The site considered here, on 7-cyano-7-deazaguanine synthase, posed a problem of mixed chemistry. Formed largely from loops with a short stretch of helix, it presented aromatic rings, prolines and aliphatic side chains alongside charged groups and exposed backbone. A binder had to cover the nonpolar surface while accommodating the polar atoms around it. All structures and outcomes described here were predicted by a model, and none was measured experimentally.

Target sequence: METNNAALVVFSGGQDSTTCLGWALKKFEKVHTISFGYGQNHSIELVQAEKIAAKTGVSFKNVDISFFAGLVDSALTTKGADVTERHPRLKNLPASYVPNRNALFLTLAHAYAQLKNCDHLVTGVCETDFSGYPDCRKVFTDAMENALNLGSETELVIHTPLMYLNKAQTFKLAEDCGVLDIVLEDSHTCYNGDRSVRHAWGYGCGDCPACVLRAKGYEEYINAF

Starting binder, a helical minibinder of 63 residues: NEAIDFEMGMAMMKTNPEARRIFKAVVRGEPSSERMLRDFLARYGEEAAPFVRFARFFRAYLQ

This is the structural model for those sequences.
């Protein structure tokens, strides 16, 4: 059975999601994007995501998920919350940990994809991620695809083009998809929101874990390709 | 669990300037970074352990 040629990309404006956007633009005739936030209308991540969507000519839907954070008492959504506070139900987890965040994203995106008549959903999760989150694994995304399709009697395909790529290979994919310049200039990685310094790998403070991982990946990309 | 250590390490760095300084020393390969991690662990105890593991993992990754 033939699926249509339209895709919805889960899009945060970071390196990985911008690469996925580039990948989707090469594969599909019509591409839409959806982003998720906690009501921060002027966050640097949101600003950059919207800029990239405009540059690439794709639609941009931002969804406020602060209701979910209020349900699980996440420090990410509560101003002044102590980020070192332990999760009440899940011992040894920080208050900033949001259980099943990717499951929520996929559930909402799958519903919106139906509204936009997209038979394809694209997400930038990978098993090679340094952090090791269980809801970013292939077995998880496959189970979510099956469950969501059963629940709505649909046959949407969830694509995970970065699943088995390291950061260097992700840069190479961005190059092959024609979005490397956008990734370097416009995508946002820095946990400190710093866009005052342009490095060879993009903008950031250079010292946070996200910047360090991206810089290492870019070095490997330049040396290997 | 690496995901727990990552989340706790990130949380510690958001609220503790000393942790940020130590992490910077680790990623720059400064010889004193291991001593700084041990001193931090001694000072903050079990609260610091996830951050210390997180920082040591980054050091190994970058070498």
């Amino acid at each position: 059975m033939e699926t249509n040629n339209a895709a919805l990309v889960v899009f945060s404006g970071g390196q990985d999601s911008t690469t996925c956007l580039g990948w989707a633009l090469k594969k599909f005739e019509k591409v839409h994007t959806i982003s998720f936030g906690y009501g921060q209308n002027h966050s640097i991540e949101l600003v950059q995501a919207e800029k990239i969507a405009a540059k690439t000519g794709v639609s941009f839907k931002n969804v406020d998920i602060s209701f979910f954070a209020g349900l699980v008492d996440s420090a990410l959504t509560t101003k002044g919350a102590d980020v070192t506070e332990r999760h009440p139900r899940l011992k040894n987890l920080p208050a900033s940990y949001v259980p099943n965040r990717n499951a929520l994203f996929l559930t909402l995106a799958h519903a919106y994809a139906q509204l936009k008549n997209c038979d394809h959903l694209v997400t930038g999760v990978c098993e090679t991620d340094f952090s090791g989150y269980p809801d970013c694994r292939k077995v998880f995304t496959d189970a979510m695809e099956n469950a969501l399709n059963l629940g709505s009697e649909t046959e949407l395909v969830i694509h995970t083009p970065l699943m088995y790529l390291n950061k260097a290979q992700t840069f190479k994919l961005a190059e092959d998809c024609g979005v490397l310049d956008i990734v370097l200039e416009d995508s946002h990685t820095c946990y400190n929101g710093d866009r005052s310094v342009r490095h060879a790998w993009g903008y950031g403070c250079g010292d946070c874990p996200a910047c360090v991982l991206r810089a290492k990946g870019y070095e490997e990309y330049i040396n290997a390709f | 669990n690496e995901a727990i250590d990552f989340e706790m390490g990130m949380a510690m760095m958001k609220t503790n300037p000393e942790a940020r300084r130590i992490f910077k020393a680790v990623v720059r390969g400064e010889p004193s970074s291991e001593r700084m991690l041990r001193d931090f662990l001694a000072r903050y105890g079990e609260e610091a352990a996830p951050f210390v593991r997180f920082a040591r993992f980054f050091r190994a990754y970058l070498q």

The binder's first helix lay along target loops bearing Pro94, Tyr133 and Phe130, its second passed Asp207, and its fourth met Phe130 and the target helix running from Pro209 to Lys216. Each design was made from, and compared with, the best one so far, termed the reference. Edits always refer to the binder.

## Design 1: E7K and F57H

Carrying E7K and F57H, the binder was predicted to bind much like the reference. Binder Glu7 had touched target Pro94 and hydrogen-bonded to Tyr133; lysine lost these interactions but lay against Ser96 and Tyr133. Histidine preserved the contact between position 57 and target Phe130. Although binder Ala3 also lost its backbone hydrogen bond to target Ser131, the charge reversal and smaller ring were tolerated together. Neither was retained.

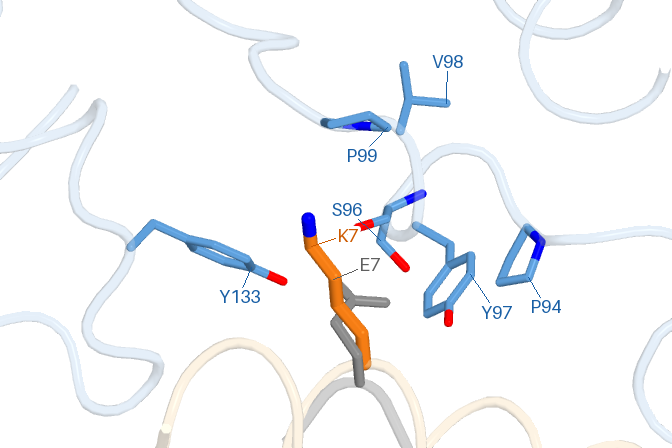
E7K near target Pro94, Ser96 and Tyr133, with the old side chain in gray, the new one in orange and target residues in blue. Dashes in these pictures mark polar contacts in a single prediction; a bond that most other predictions lack is treated as absent in the text.

## Design 2: T15R and Y61A

For T15R with Y61A, the model indicated essentially unaltered binding. Binder Thr15 had touched target Val83, and Tyr61 had rested against target Leu213 and Lys216, whereas neither replacement made a steady contact. The first helix meanwhile gained contacts with target Ser96 and Tyr97. The large ring at 61 thus appeared dispensable, unless those gains masked its loss. The reference stood.

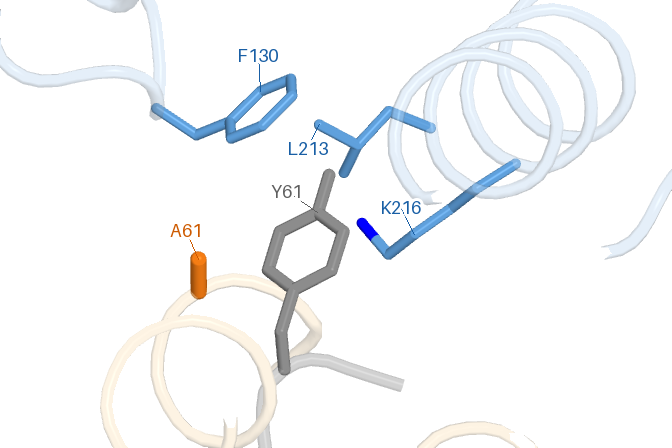
Y61A beside target Phe130, Leu213 and Lys216.

## Design 3: M8Q and L62K

As a result of M8Q and L62K, much predicted affinity was lost. Binder Met8 had covered target Pro94, and Leu62 had lain against target Val212 and Lys216. The model could not place the variant reliably, so its contacts were unknown. Both edits made a hydrophobic contact residue polar, and Lys62 might have been repelled by target Lys216, but their effects could not be separated. The pair was discarded.

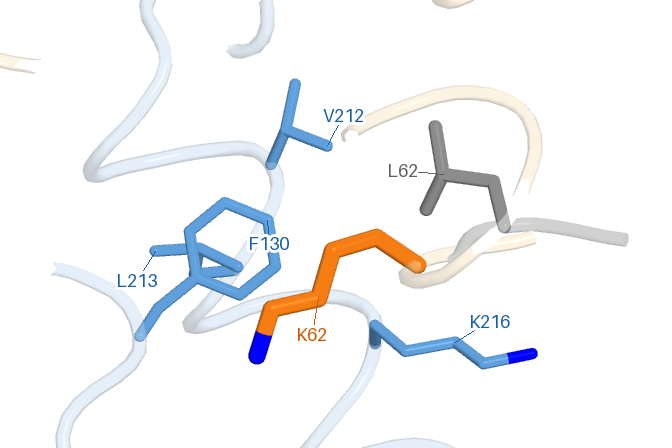
L62K, laid onto the earlier design's pose, near target Val212, Leu213 and Lys216.

## Design 4: R28F and Y61F

Against the reference, R28F with Y61F was expected to bind about equally well. The binder shifted: Phe28 met target Lys216, where arginine had only grazed Asp207, and Phe61 moved to target Thr128. Binder Arg20 replaced Lys24 in the salt bridge to target Asp207, while binder Phe54 and Phe58 left target Pro209. Gains and losses apparently balanced, and the edits were set aside.

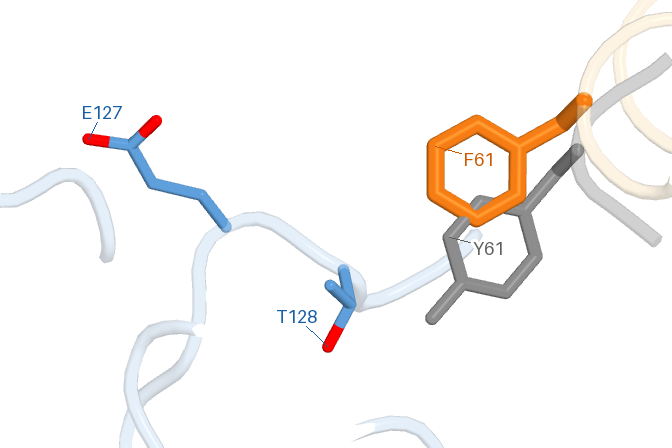
Y61F near target Glu127 and Thr128, with the old binder laid onto the new pose.

## Design 5: K24Y and E47T

K24Y and E47T left predicted affinity about where it was. Tyrosine at 24, in the second helix, still touched target Asp207 but could not reproduce the lysine's salt bridge. Position 47, in the fourth helix, made no steady target contact before or after. The ion pair therefore seemed to contribute little, as is common where water competes for charged groups. Neither edit was kept.

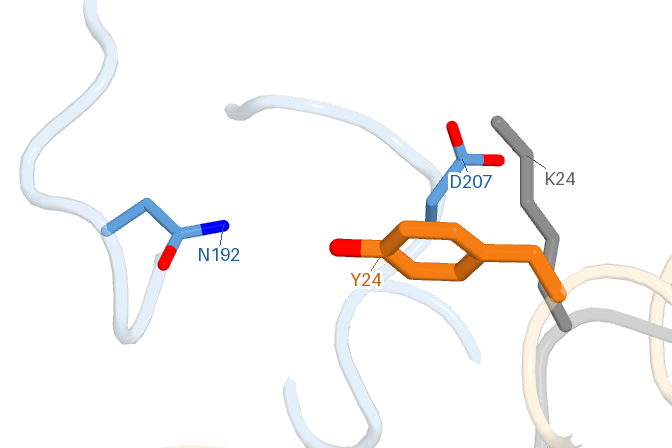
K24Y beside target Asn192 and Asp207.

## Design 6: M10P and E47N

With M10P and E47N, the computed outlook for binding was negative. Binder Met10 had spanned target Tyr191 and Pro209; proline made no steady contact, and the binder adopted a different pose. Proline lacks both methionine's reach and the amide hydrogen needed within a helix. Since position 47 again lay clear of the target, M10P was the likelier cause. The reference was unchanged.

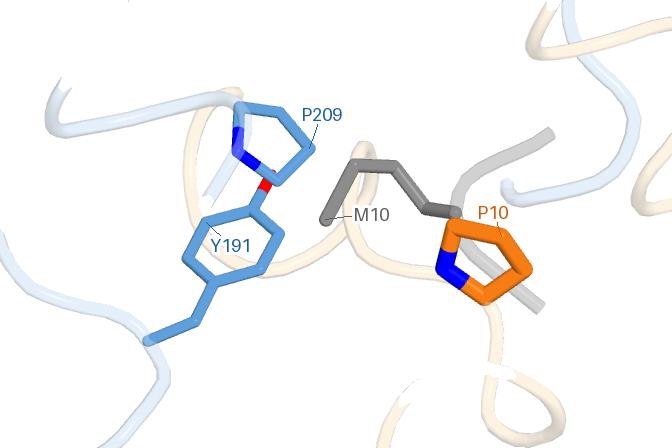
M10P near target Tyr191 and Pro209.

## Design 7: I4F and E7I

The binder bearing I4F and E7I was modelled as binding like the reference. Phe4 gave up the isoleucine's contact with target Leu93. Ile7 could not hydrogen-bond to target Tyr133, but lay against it, Pro94 and Tyr97. Together with the lysine variant, this suggested that nonpolar contact with these rings could substitute for the glutamate's hydrogen bond. The edits were not carried forward.

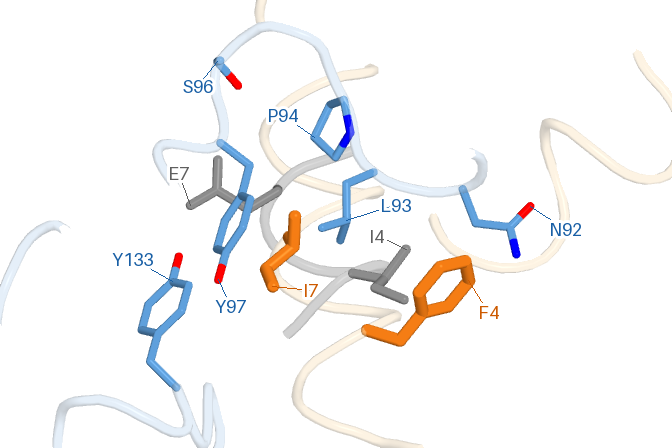
E7I and I4F among target Leu93, Pro94, Tyr97 and Tyr133.

## Design 8: A11L and F23I

The prediction for A11L with F23I was impaired binding. Binder Ala11 had only brushed target Val83; leucine reached Pro94, while binder Met8 lost that proline and Ile4 moved from target Leu93 to Tyr97. Ile23 still touched target Pro209, though without the flat aromatic face that suits a proline ring. Either crowding along the first helix or poorer packing at 23 could have been responsible, and both edits were dropped.

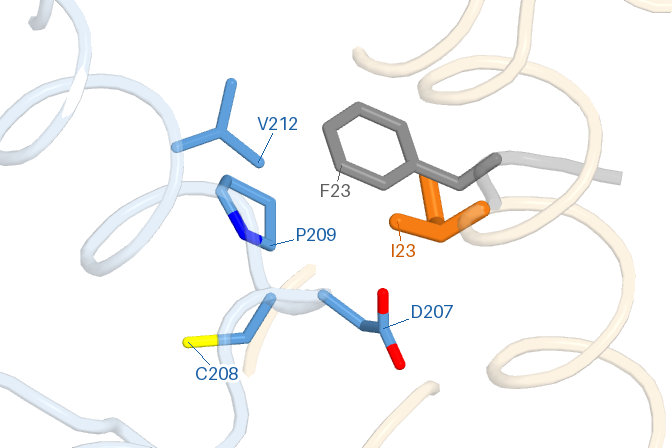
F23I near target Asp207, Pro209 and Val212.

## Design 9: F57R and Y61F

Through F57R and Y61F, predicted affinity was gained. Arg57 maintained the phenylalanine's contact with target Phe130 and added a hydrogen bond to its backbone. Phe61 touched target Phe130 and Leu213, rather than Leu213 and Lys216. Arginine plausibly suited this loop because its aliphatic stem can lie on a ring while its guanidinium donates to a carbonyl. Y61F had brought no gain in design 4, but with a different partner and pose, so the credit remained shared. This design became the reference.

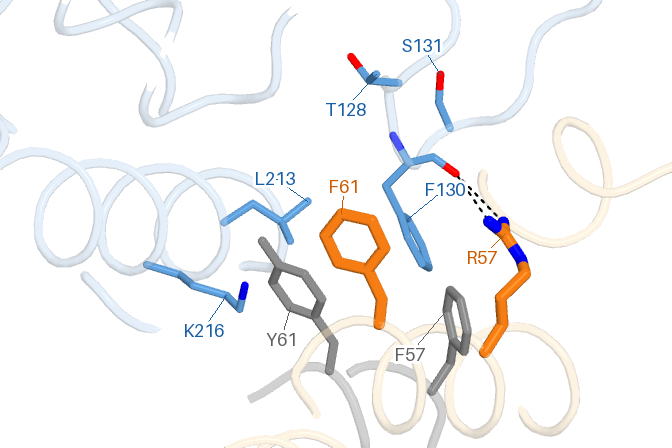
F57R and Y61F around target Phe130, Ser131 and Leu213.

## Design 10: E2P and M8L

Relative to the new reference, E2P with M8L was predicted to bind equally well. Position 2 only skimmed target Ser131 and Gly132 in either form, and proline is readily accommodated at the start of a helix. Leu8 covered target Pro94 as methionine had, consistent with a conservative hydrophobic exchange. Neither edit was adopted.

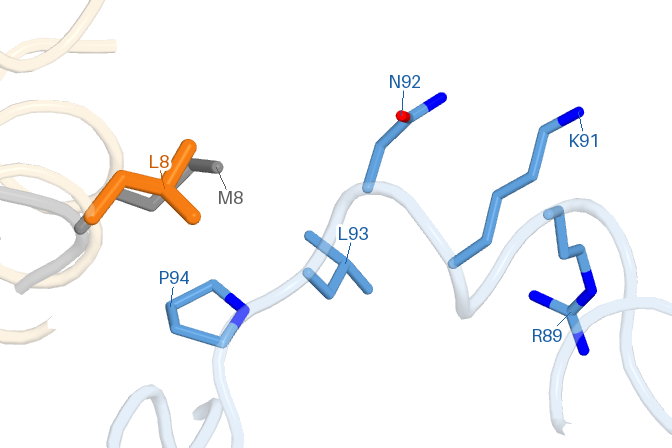
M8L beside target Leu93 and Pro94.

## Design 11: K24Q and F61V

K24Q and F61V improved predicted affinity for the target. In the reference, binder Lys24 touched target Asp207 without a salt bridge; the glutamine amide instead hydrogen-bonded to that residue's backbone. Val61 kept the contact with target Phe130 and relinquished Leu213. The new hydrogen bond offered a reasonable explanation, although the smaller residue at 61 may also have helped. Both edits passed into the reference.

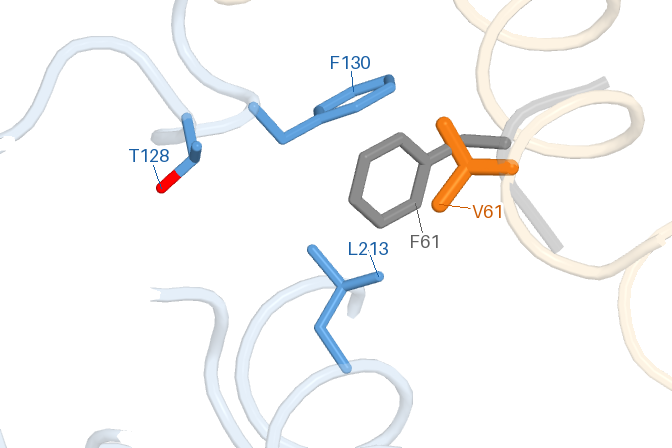
F61V near target Thr128, Phe130 and Leu213.

## Design 12: E7N and L62V

For E7N with L62V, the modelled outlook was unfavorable. Asn7 preserved the hydrogen bonds that glutamate made to target Ser96 and Tyr133 in the reference, but packed less extensively and lost Pro94. The shorter Val62 reached target Lys216 but no longer Val212. Because position 7 had tolerated quite different residues, suspicion fell mainly on position 62, without excluding the asparagine. The pair was rejected.

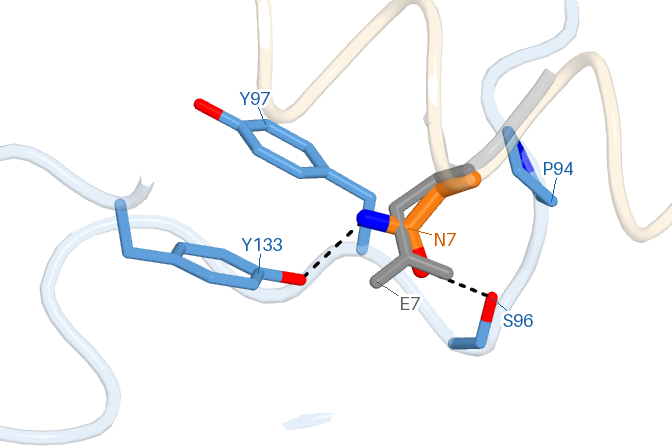
E7N among target Pro94, Ser96, Tyr97 and Tyr133.

## Design 13: F54L and R57W

With F54L and R57W in place, the binder was expected to bind far worse than the reference. Leu54 retained target Phe130 but lost Pro209. Trp57 touched target Phe130 and Leu213, forfeiting the backbone hydrogen bond, and binder Phe58 lost contact with Phe130. The bulky indole may have disturbed an aromatic cluster already weakened at 54. Neither edit was retained.

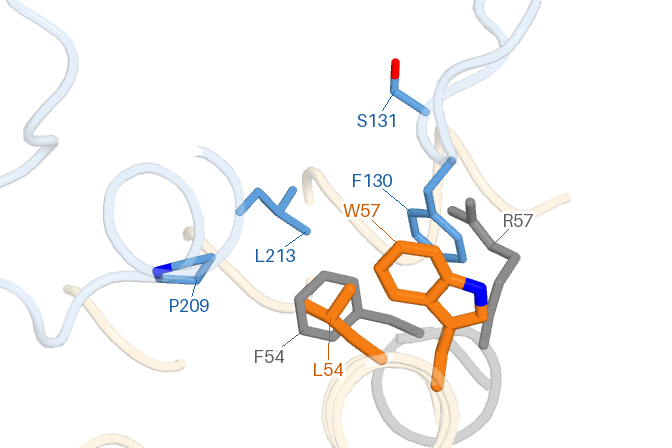
R57W and F54L near target Phe130, Pro209 and Leu213.

## Design 14: M10V and V27E

The model returned severely impaired binding for M10V with V27E. Val10 touched target Tyr191 but fell short of Pro209. Glu27, in the second helix, remained against target Val212 while bringing a negative charge close to Asp207, and binder Gln24 lost its hydrogen bond there. Electrostatic repulsion and lost hydrophobic reach probably both contributed. The reference stood.

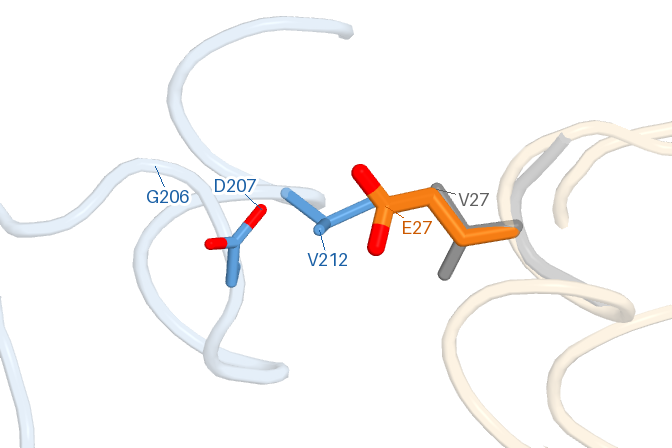
V27E beside target Gly206, Asp207 and Val212.

## Design 15: R57Q and F58L

Following R57Q and F58L, predicted affinity fell sharply. Gln57 touched target Phe130 without hydrogen-bonding to its backbone. Binder Phe58 had bridged target Phe130, Pro209, Val212 and Leu213, whereas leucine lost Pro209 and Val212. New contacts elsewhere, including a backbone hydrogen bond between binder Leu62 and target Lys216, did not appear to compensate for these combined losses. The edits were discarded.

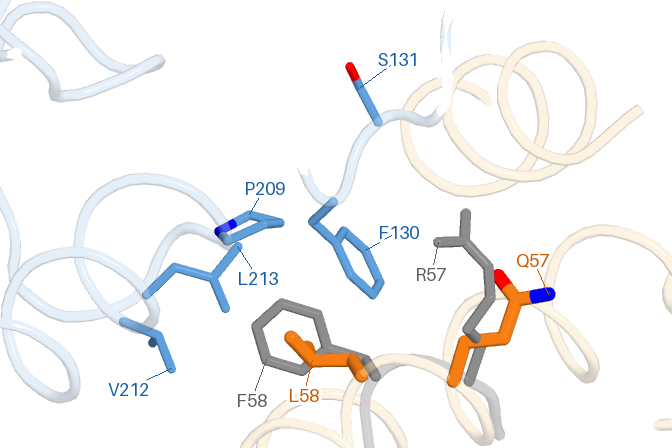
F58L and R57Q among target Phe130, Pro209, Val212 and Leu213.

## Design 16: F23W and L62T

Compared with the reference, F23W with L62T was predicted to bind far worse. Trp23 stayed on target Pro209 and hydrogen-bonded to the Asp207 backbone, but binder Gln24 lost its own bond to that backbone. Thr62, like valine earlier, touched target Lys216 and missed Val212. Every design replacing Leu62 had fared worse, which suggested a need for its length and hydrophobicity, although it was never edited alone. Neither edit was kept.

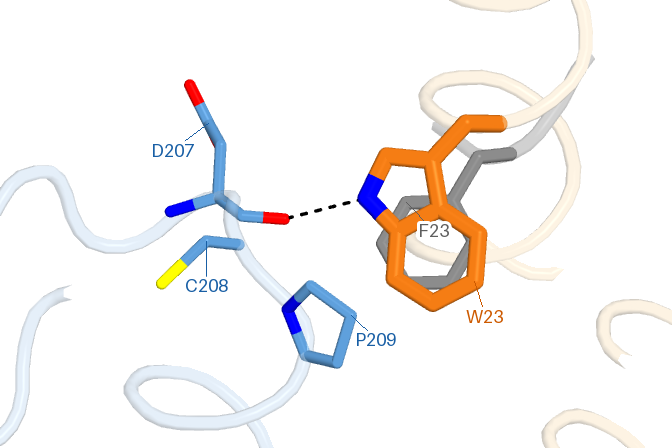
F23W near target Asp207, Cys208 and Pro209.

## Requirements of the site

Design 11 was the best overall, differing from the start by K24Q, F57R and Y61V. It was predicted to bind far better than the starting binder, with a confidently modelled interface.

Final sequence: NEAIDFEMGMAMMKTNPEARRIFQAVVRGEPSSERMLRDFLARYGEEAAPFVRFARRFRAVLQ

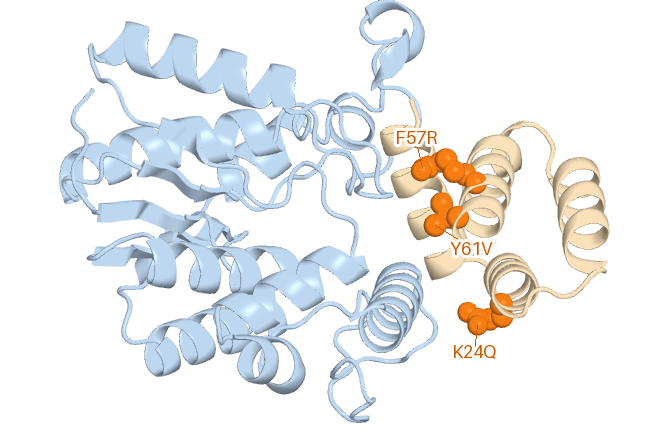
The final complex, with the target in pale blue, the binder in pale orange and the side chains that differ from the start as orange spheres.

Since edits were always paired, preferences at single positions remained inferences. The predictions favored a hydrophobic center: binder Phe54 and Phe58 bridging target Phe130 and Pro209, Phe23 against Pro209, a long Met10 spanning target Tyr191 and Pro209, and nonpolar Val27 and Leu62 covering target Val212. At its margins they favored donors able to reach the target backbone, namely binder Arg57 at Phe130 and Gln24 at Asp207. Binder positions 7 and 61 accepted varied side chains, and either methionine or leucine served at 8. The predictions argued against shortening the central hydrophobic residues, introducing tryptophan at 23 or 57, placing proline within the first helix, and bringing like charges toward target Asp207 or Lys216.